# Side-chain changes in a minibinder against a DUF1643 protein

The site on this DUF1643 domain-containing protein from Flavobacteriaceae is mostly loop, with hydrophobic side chains scattered among amides and charges of both signs. A binder must cover the nonpolar patches while accommodating their polar neighbors. All structures and binding outcomes here are in silico predictions, not measurements.

Target sequence: MVHKHLPSIKVKAVFSECLQFRYCLTLTDLRKNSQRTVCVIMQNPSIADEQVADKSVQFLEKLIFYKNLAEFKQVGRILIVNQFARIQTRDFKGRSADIGKDNHAYLKNAICSSDIVLIAWGKRNPFPERQEVILNLLRHVGEKVILSTKKHPSRGSYTDFIKPMLI

Starting 78-residue minibinder: MLSQEEANRLAMKFLRKEATPEEKQRLAASLSSKPPGSYSPEEVSAYRHVAIQFRQANPDKSEEERAEAVRKFWRRIA

A model of the two together, with the target as the first chain:
Amino acid sequence: MVHKHLPSIKVKAVFSECLQFRYCLTLTDLRKNSQRTVCVIMQNPSIADEQVADKSVQFLEKLIFYKNLAEFKQVGRILIVNQFARIQTRDFKGRSADIGKDNHAYLKNAICSSDIVLIAWGKRNPFPERQEVILNLLRHVGEKVILSTKKHPSRGSYTDFIKPMLI
Amino acid sequence: MLSQEEANRLAMKFLRKEATPEEKQRLAASLSSKPPGSYSPEEVSAYRHVAIQFRQANPDKSEEERAEAVRKFWRRIA
Repeated sequence: MVHKHLPSIKVKAVFSECLQFRYCLTLTDLRKNSQRTVCVIMQNPSIADEQVADKSVQFLEKLIFYKNLAEFKQVGRILIVNQFARIQTRDFKGRSADIGKDNHAYLKNAICSSDIVLIAWGKRNPFPERQEVILNLLRHVGEKVILSTKKHPSRGSYTDFIKPMLI
Repeated sequence: MLSQEEANRLAMKFLRKEATPEEKQRLAASLSSKPPGSYSPEEVSAYRHVAIQFRQANPDKSEEERAEAVRKFWRRIA
């Protein structure tokens, strides 16, 4: 389902040449002079790009930029990266080919350049090998605030949605 | 002839599933009349939306075969 990006949000997307992979989606809140960045890590991209959001992306825009949660105070930028960079909207299997050849580099860069990491791949995410790769990256970076969502953003509510995560 | 502004407007309507059959034909004619390298950001988004659907429906096809299928889709509507 196509959604609108919220007003005042500038969006940049990085896709593979074949357009089958989205390596990063950058959301910048133009209302803010803030320099703080949240890296959000989800399972795999759906339809969101520079022109349109999907349900999860719009939810994150609201949660992080509009709800004034203490956890996201002074955040002006979101970097969305994924366990798998393959763009797929249904029946995602999470095969090795779905990772994307450049995905690891984009994951590392987004994590390293952020102040907060939000794990948002969902409670019932069935990809423990990909989870471990990403958690291992996080253990090596240090000094990041690490949070998780209680549900996938496509199914979330705003109340009590975020919790600290120990790795 | 569609102006670029009108083509952008129709691309966004297409993405929102608000375009009429006539508006889809006009968008398709615009996309088919020029190379993809000349597409506006809105037109790229509409084009890619169809490409995603074709990729999911045809996982075993090559990228070149999928690209041709997407071009045929737009030509057929135009």

The binder contacts the site mainly through helix 3, flanked by helices 1 and 4. Each round mutates the current lead, initially this design, and is compared with it.

## Round 1: S45D

Binder Ser45, on helix 3, hydrogen-bonds to target Asp49 and lies against Gln51. Aspartate here is computed to be unfavorable. The variant has no reliable binding mode, plausibly because two carboxylates would meet where a hydroxyl served as donor.

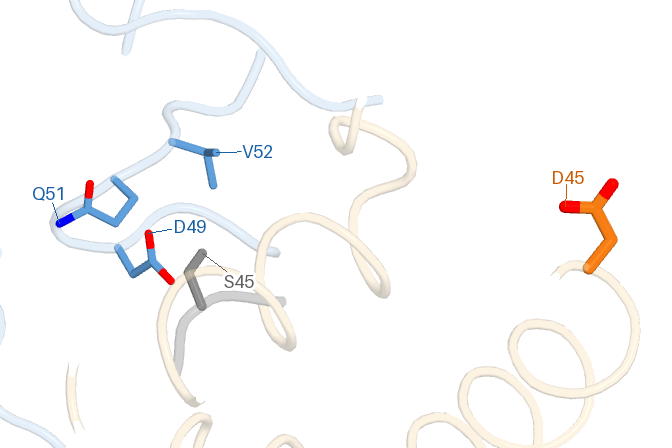
S45D overlaid on the earlier pose near Asp49 and Gln51, with the old side chain gray, the new one orange and target residues blue. Dashes in these pictures mark polar contacts in a single prediction; the text follows the consensus of the predictions, so the two can differ.

## Round 2: R55K

Binder Arg55, further along helix 3, hydrogen-bonds to target Gln20 and packs against both it and the like-charged Arg86. The change to lysine is computed to be unfavorable, and docking becomes uncertain. Lysine probably keeps the repulsion while offering fewer hydrogen-bonding options.

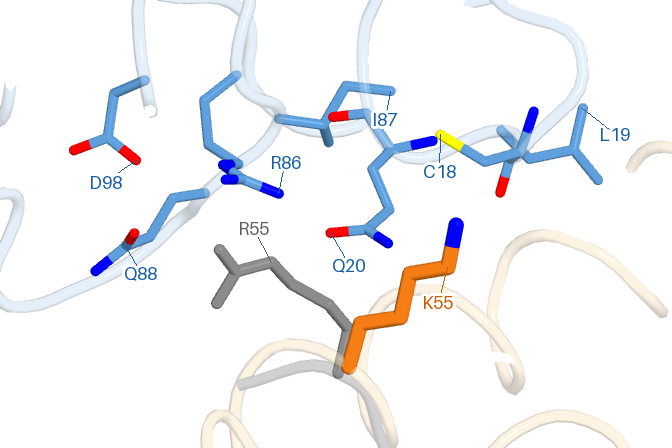
R55K overlaid on the earlier pose near target Gln20 and Arg86.

## Round 3: R55A/Q56R

Arg55 is shortened, and its neighbor Gln56, which contacts target Gln88 and hydrogen-bonds to Thr89, becomes arginine. Together they are computed to be unfavorable. No dependable pose emerges, and lost packing at 55 or disrupted hydrogen bonds at 56 could be responsible.

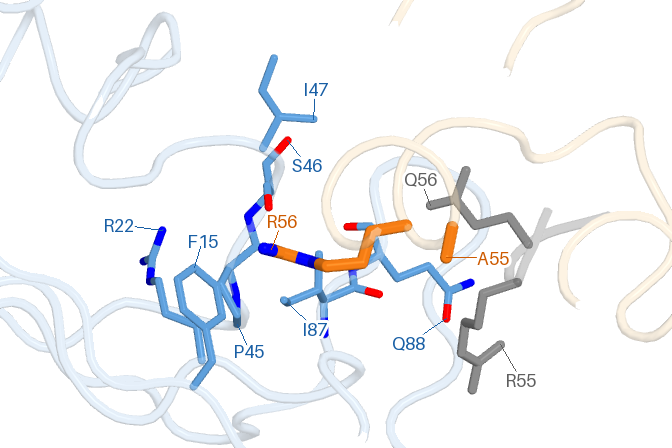
R55A/Q56R overlaid on the earlier pose near target Ile87 and Gln88.

## Round 4: E42Y/R48Y

On helix 3, binder Glu42 touches target Gln51, while Arg48 rests on Phe15 and Leu19 and salt-bridges to Asp49. Two tyrosines are computed to be unfavorable, leaving the binder's placement unresolved. Losing the salt bridge is a plausible cause, though the mutations are not separated.

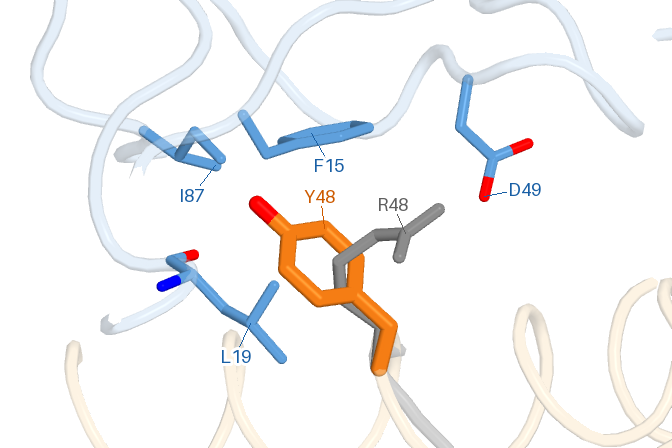
R48Y overlaid on the earlier pose near target Phe15, Leu19 and Asp49.

## Round 5: R55F

Phenylalanine replaces binder Arg55 beside target Gln20 and Arg86. This is computed to be strongly favorable, and the variant becomes the current lead. The ring packs on Gln20 without the hydrogen bond, so the gain likely comes from removing a repelling charge while retaining contact.

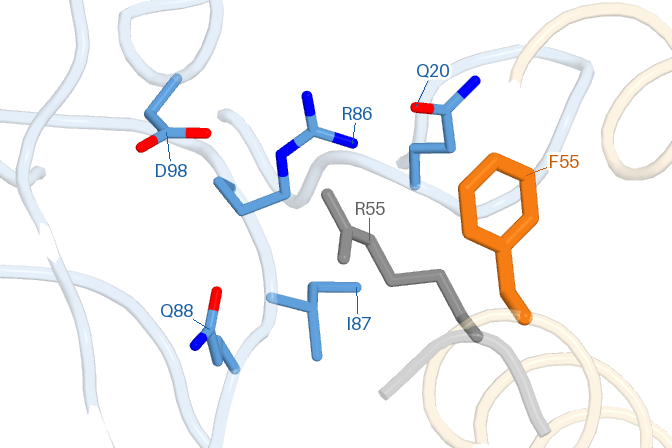
R55F beside target Gln20 and Arg86.

## Round 6: R16L/F73M

Neither binder Arg16 (helix 1) nor Phe73 (helix 4) consistently touches the target in the current lead. The pair is computed to be neutral and is not kept. Both replacements also lack stable contacts, although binder Ala67 now meets target Cys18.

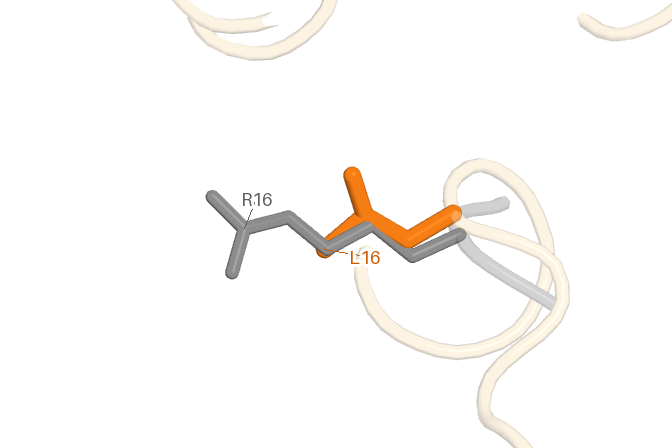
R16L, with no target residue close enough to draw.

## Round 7: R16L/A57N

R16L returns with a mutation of binder Ala57, a helix 3 residue also without lasting target contact. This combination is computed to be favorable, and both mutations are carried forward. Neither new residue engages the target. Ala67 again meets Cys18, but it did so in the neutral round 6, so contacts do not explain the gain.

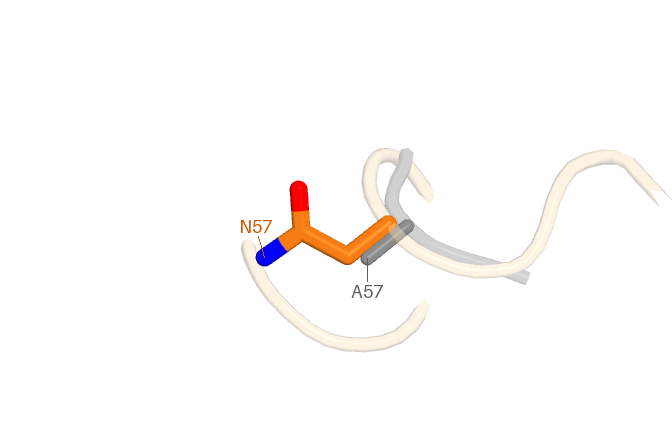
A57N, with no target residue in drawing range.

## Round 8: L15K/A78R

Binder Leu15 (helix 1), initially against target Val52, now has no persistent contact, nor does the terminal Ala78. Making both basic is computed to be unfavorable. Lys15 reaches target Asp49, Val52 and the Ile47 backbone, while Arg78 finds no partner. The pose shifts and binder His49 loses Ile47 and Val52, suggesting that the new contacts displace existing ones.

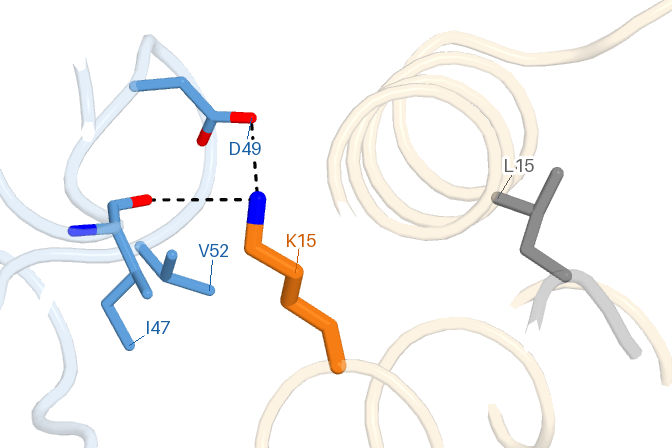
L15K near target Ile47, Asp49 and Val52, with the old binder overlaid on the new pose.

## Round 9: I52N/R71A

Binder Ile52 (helix 3) packs against target Ile87, and Arg71 (helix 4) against Glu17 and Cys18. Their joint replacement is computed to be unfavorable. Asn52 only grazes the target, Ala71 loses contact, and binder Ala67 and Val70 leave Cys18. Thinner packing at either position could be the cause.

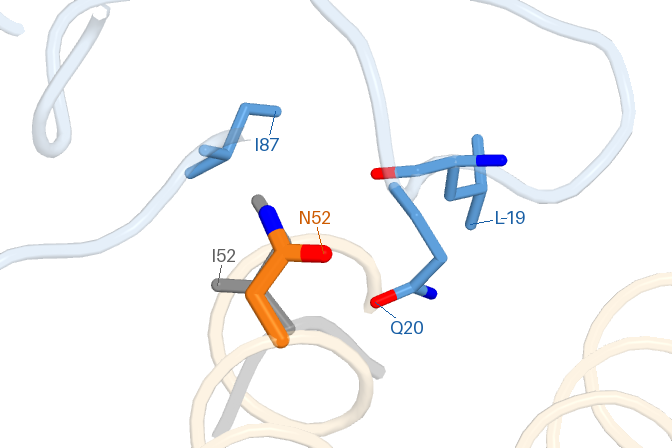
I52N near target Leu19, Gln20 and Ile87.

## Round 10: F54W

Binder Phe54, on helix 3, has no regular target partner. Tryptophan is computed to make little difference and is not adopted. It too stays off the interface, while binder Gln56 trades its hydrogen bonds with target Thr89 for one to the Ile87 backbone.

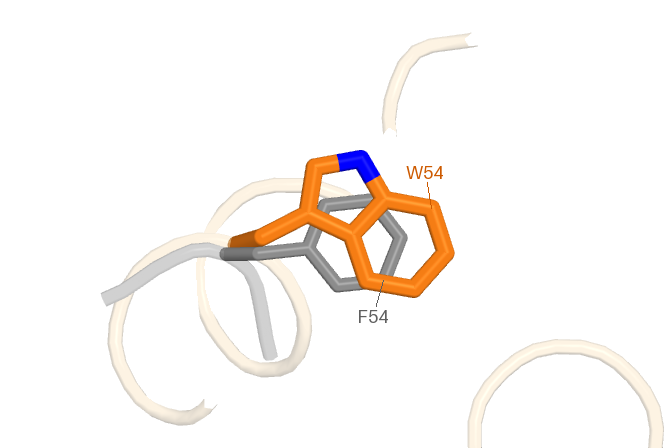
F54W, with no target residue near enough to show.

## Round 11: E42I/R48M

Binder Glu42 now just brushes target Gln51, while Arg48 still covers Phe15 and Leu19 and pairs with Asp49. The hydrophobic replacements are computed to be strongly unfavorable. Ile42 packs on Gln51 and Met48 on Leu19 and Ile87, but the salt bridge disappears and the pose moves. As in round 4, nonpolar contact seems a poor substitute for that bridge, although position 42 changes both times.

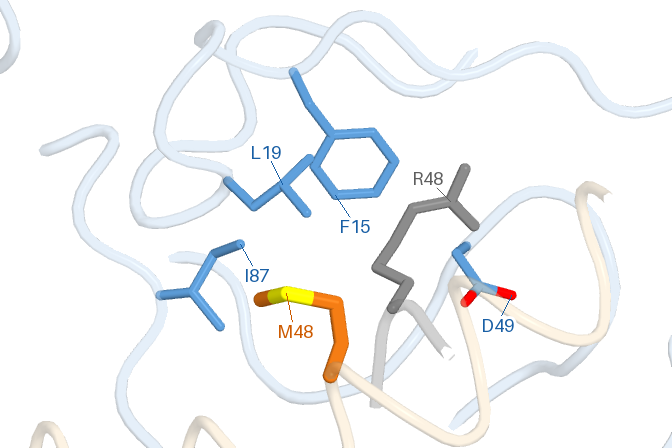
R48M among target Phe15, Leu19, Asp49 and Ile87.

## Round 12: L15K

Binder Leu15, without steady target contact, is now mutated alone. The result is computed to be strongly unfavorable. Lys15 again salt-bridges to target Asp49 and reaches Ile47 and Val52, while the shifted binder loses the His49 contacts and Arg48's packing on Asp49. The lysine apparently competes for a loop that helix 3 already serves.

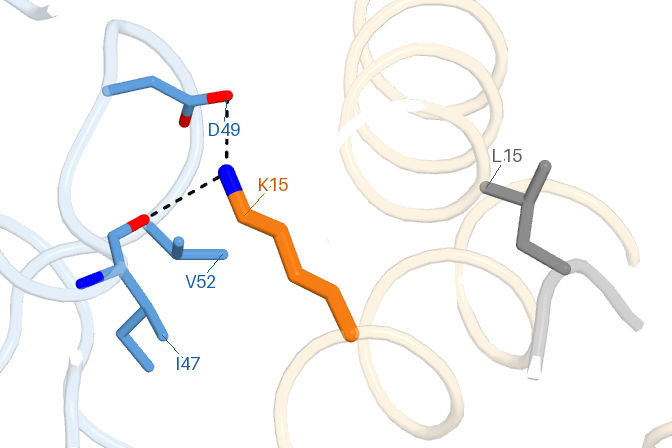
L15K near target Ile47, Asp49 and Val52, with the old binder superposed on the new pose.

## Round 13: S45Q/F55Y

Binder Ser45 sits against target Asp49 and Gln51, and Phe55 against Gln20. Enlarging both is computed to be strongly unfavorable, and no trustworthy pose remains. Glutamine may crowd the serine's niche, but tyrosine's added hydroxyl could also contribute.

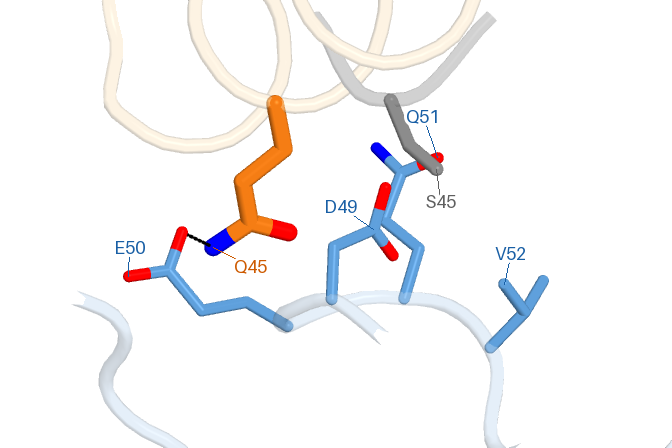
S45Q near target Asp49 and Gln51.

## Round 14: F55D/E63A

Binder Phe55 lies on target Gln20, while Glu63, on helix 4, salt-bridges to Arg86. The double mutation is computed to be favorable and gives the new current lead. Asp55 takes over the bridge to Arg86 and both packs on and hydrogen-bonds to Gln20, which also bonds to the Ala63 backbone. The acid seems better placed at 55, even though binder Arg66 now lies near Arg86.

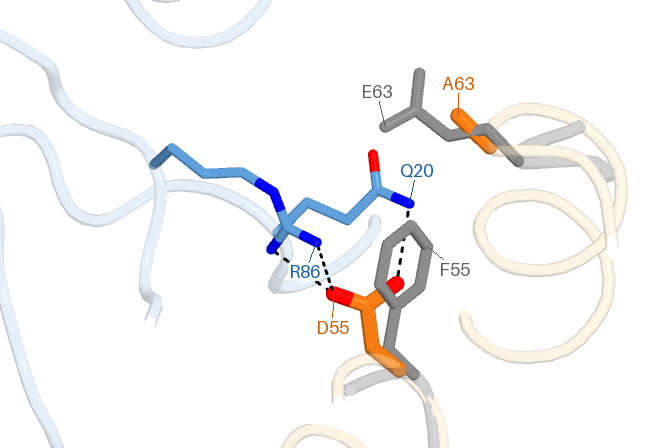
F55D/E63A beside target Gln20 and Arg86.

## Round 15: D55F

Binder Asp55, partner to target Gln20 and Arg86, reverts to phenylalanine while Ala63 stays. The reversal is computed to be strongly unfavorable. Phe55 only packs on Gln20, and the Ala63 hydrogen bond is lost. This isolates Asp55's contribution and suggests that the ring was adequate only while Glu63 paired with Arg86.

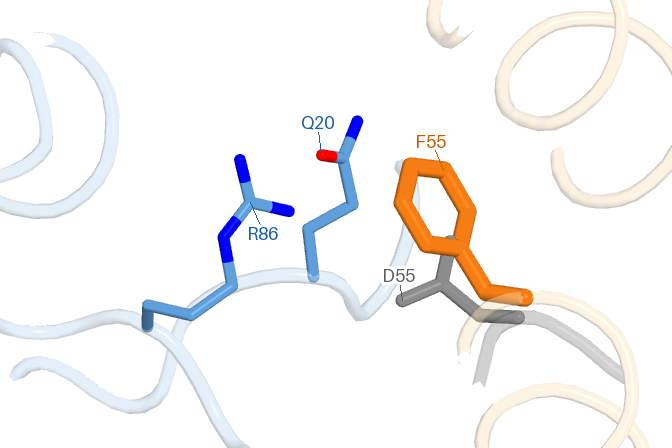
D55F beside target Gln20 and Arg86.

## Round 16: L15K/A63E

Binder Leu15 has no stable target contact, and the Ala63 backbone hydrogen-bonds to target Gln20. Mutating both is computed to be strongly unfavorable, with no well-defined complex. L15K alone was already costly, so this reveals little about Glu63.

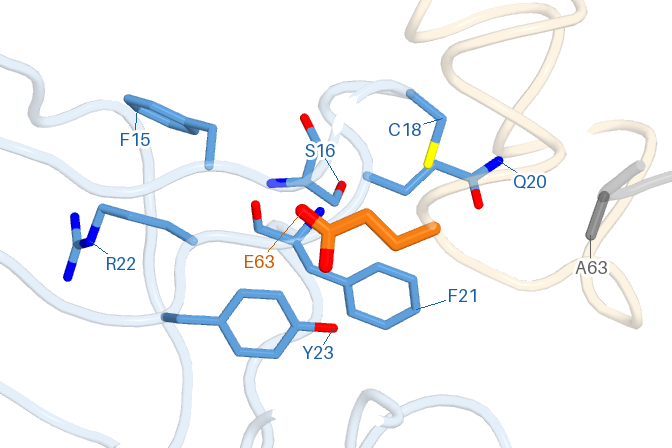
A63E overlaid on the earlier pose near target Cys18 and Gln20.

## Round 17: Q53K

Binder Gln53, on helix 3, makes no sustained target contact. Lysine is computed to be neutral and is not retained. It likewise finds no partner, which probably explains why the added charge is tolerated.

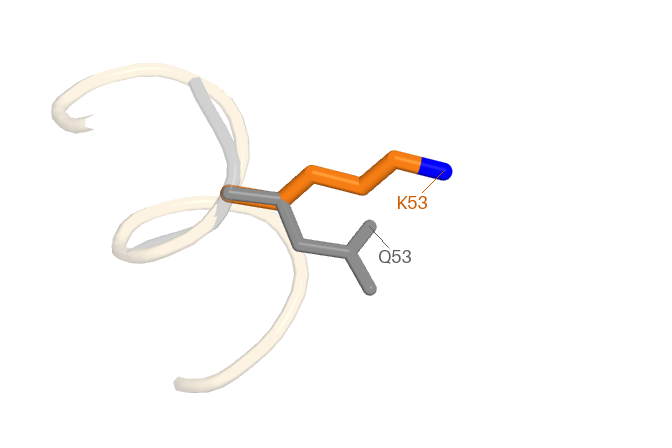
Q53K, with no target residue close enough to appear.

## Round 18: Y47M/D55F

Binder Tyr47, on helix 3, lacks a consistent target contact, whereas Asp55 engages target Gln20 and Arg86. Replacing them is computed to be strongly unfavorable. Met47 stays clear of the target, and Phe55 again forfeits the salt bridge and hydrogen bonds. Round 15 suggests that D55F suffices to explain the loss.

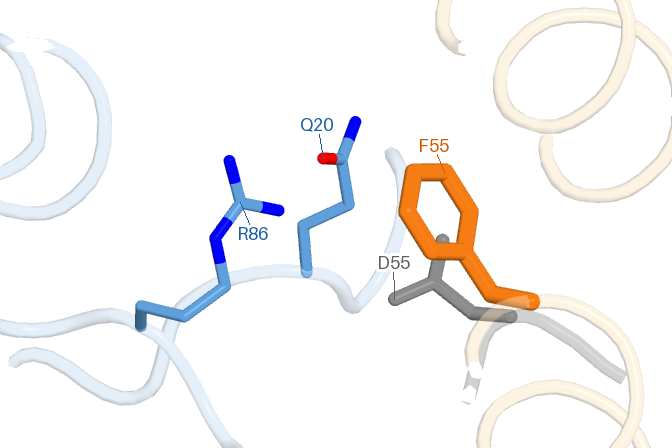
D55F near target Gln20 and Arg86.

## What the predictions favor

The best design comes from round 14 and carries R16L/R55D/A57N/E63A. Its interface is confidently modelled, and its predicted binding is far better than that of the starting design.

Final sequence: MLSQEEANRLAMKFLLKEATPEEKQRLAASLSSKPPGSYSPEEVSAYRHVAIQFDQNNPDKSAEERAEAVRKFWRRIA

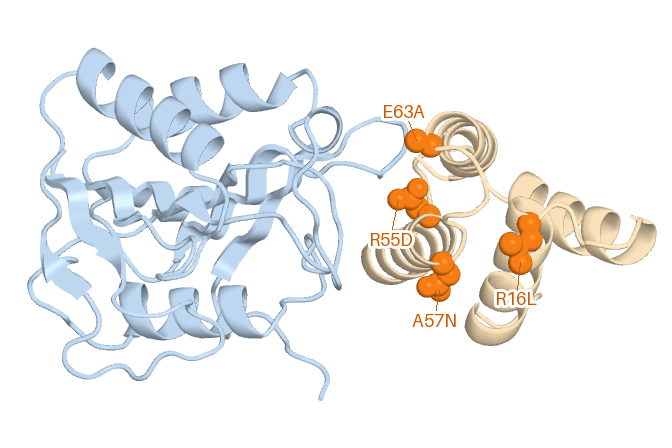
The final complex, with the target pale blue, the binder pale orange and side chains that differ from the start as orange spheres.

The predictions favor an acid facing target Arg86, best supplied by binder Asp55, which also hydrogen-bonds to Gln20. At target Asp49, they favor a small hydroxyl at binder position 45 and arginine at 48, whose long side chain also covers Phe15 and Leu19. The evidence for Arg48, as for the hydrophobic Ile52 against target Ile87, comes from paired mutations.

Binder His49 and Gln56 hydrogen-bond to the backbones of target Ile47 and Ile87, respectively. On helix 4, Ala67, Val70, Arg71 and Trp74 cover the target's Glu17 to Leu19 stretch, though none is tested singly.

The predictions disfavor a positive charge at binder position 55, an unpaired target Arg86, aspartate at 45 and probably loss of the Arg48 bridge. They also disfavor lysine at 15, whose new salt bridge comes at the expense of contacts that helix 3 already makes.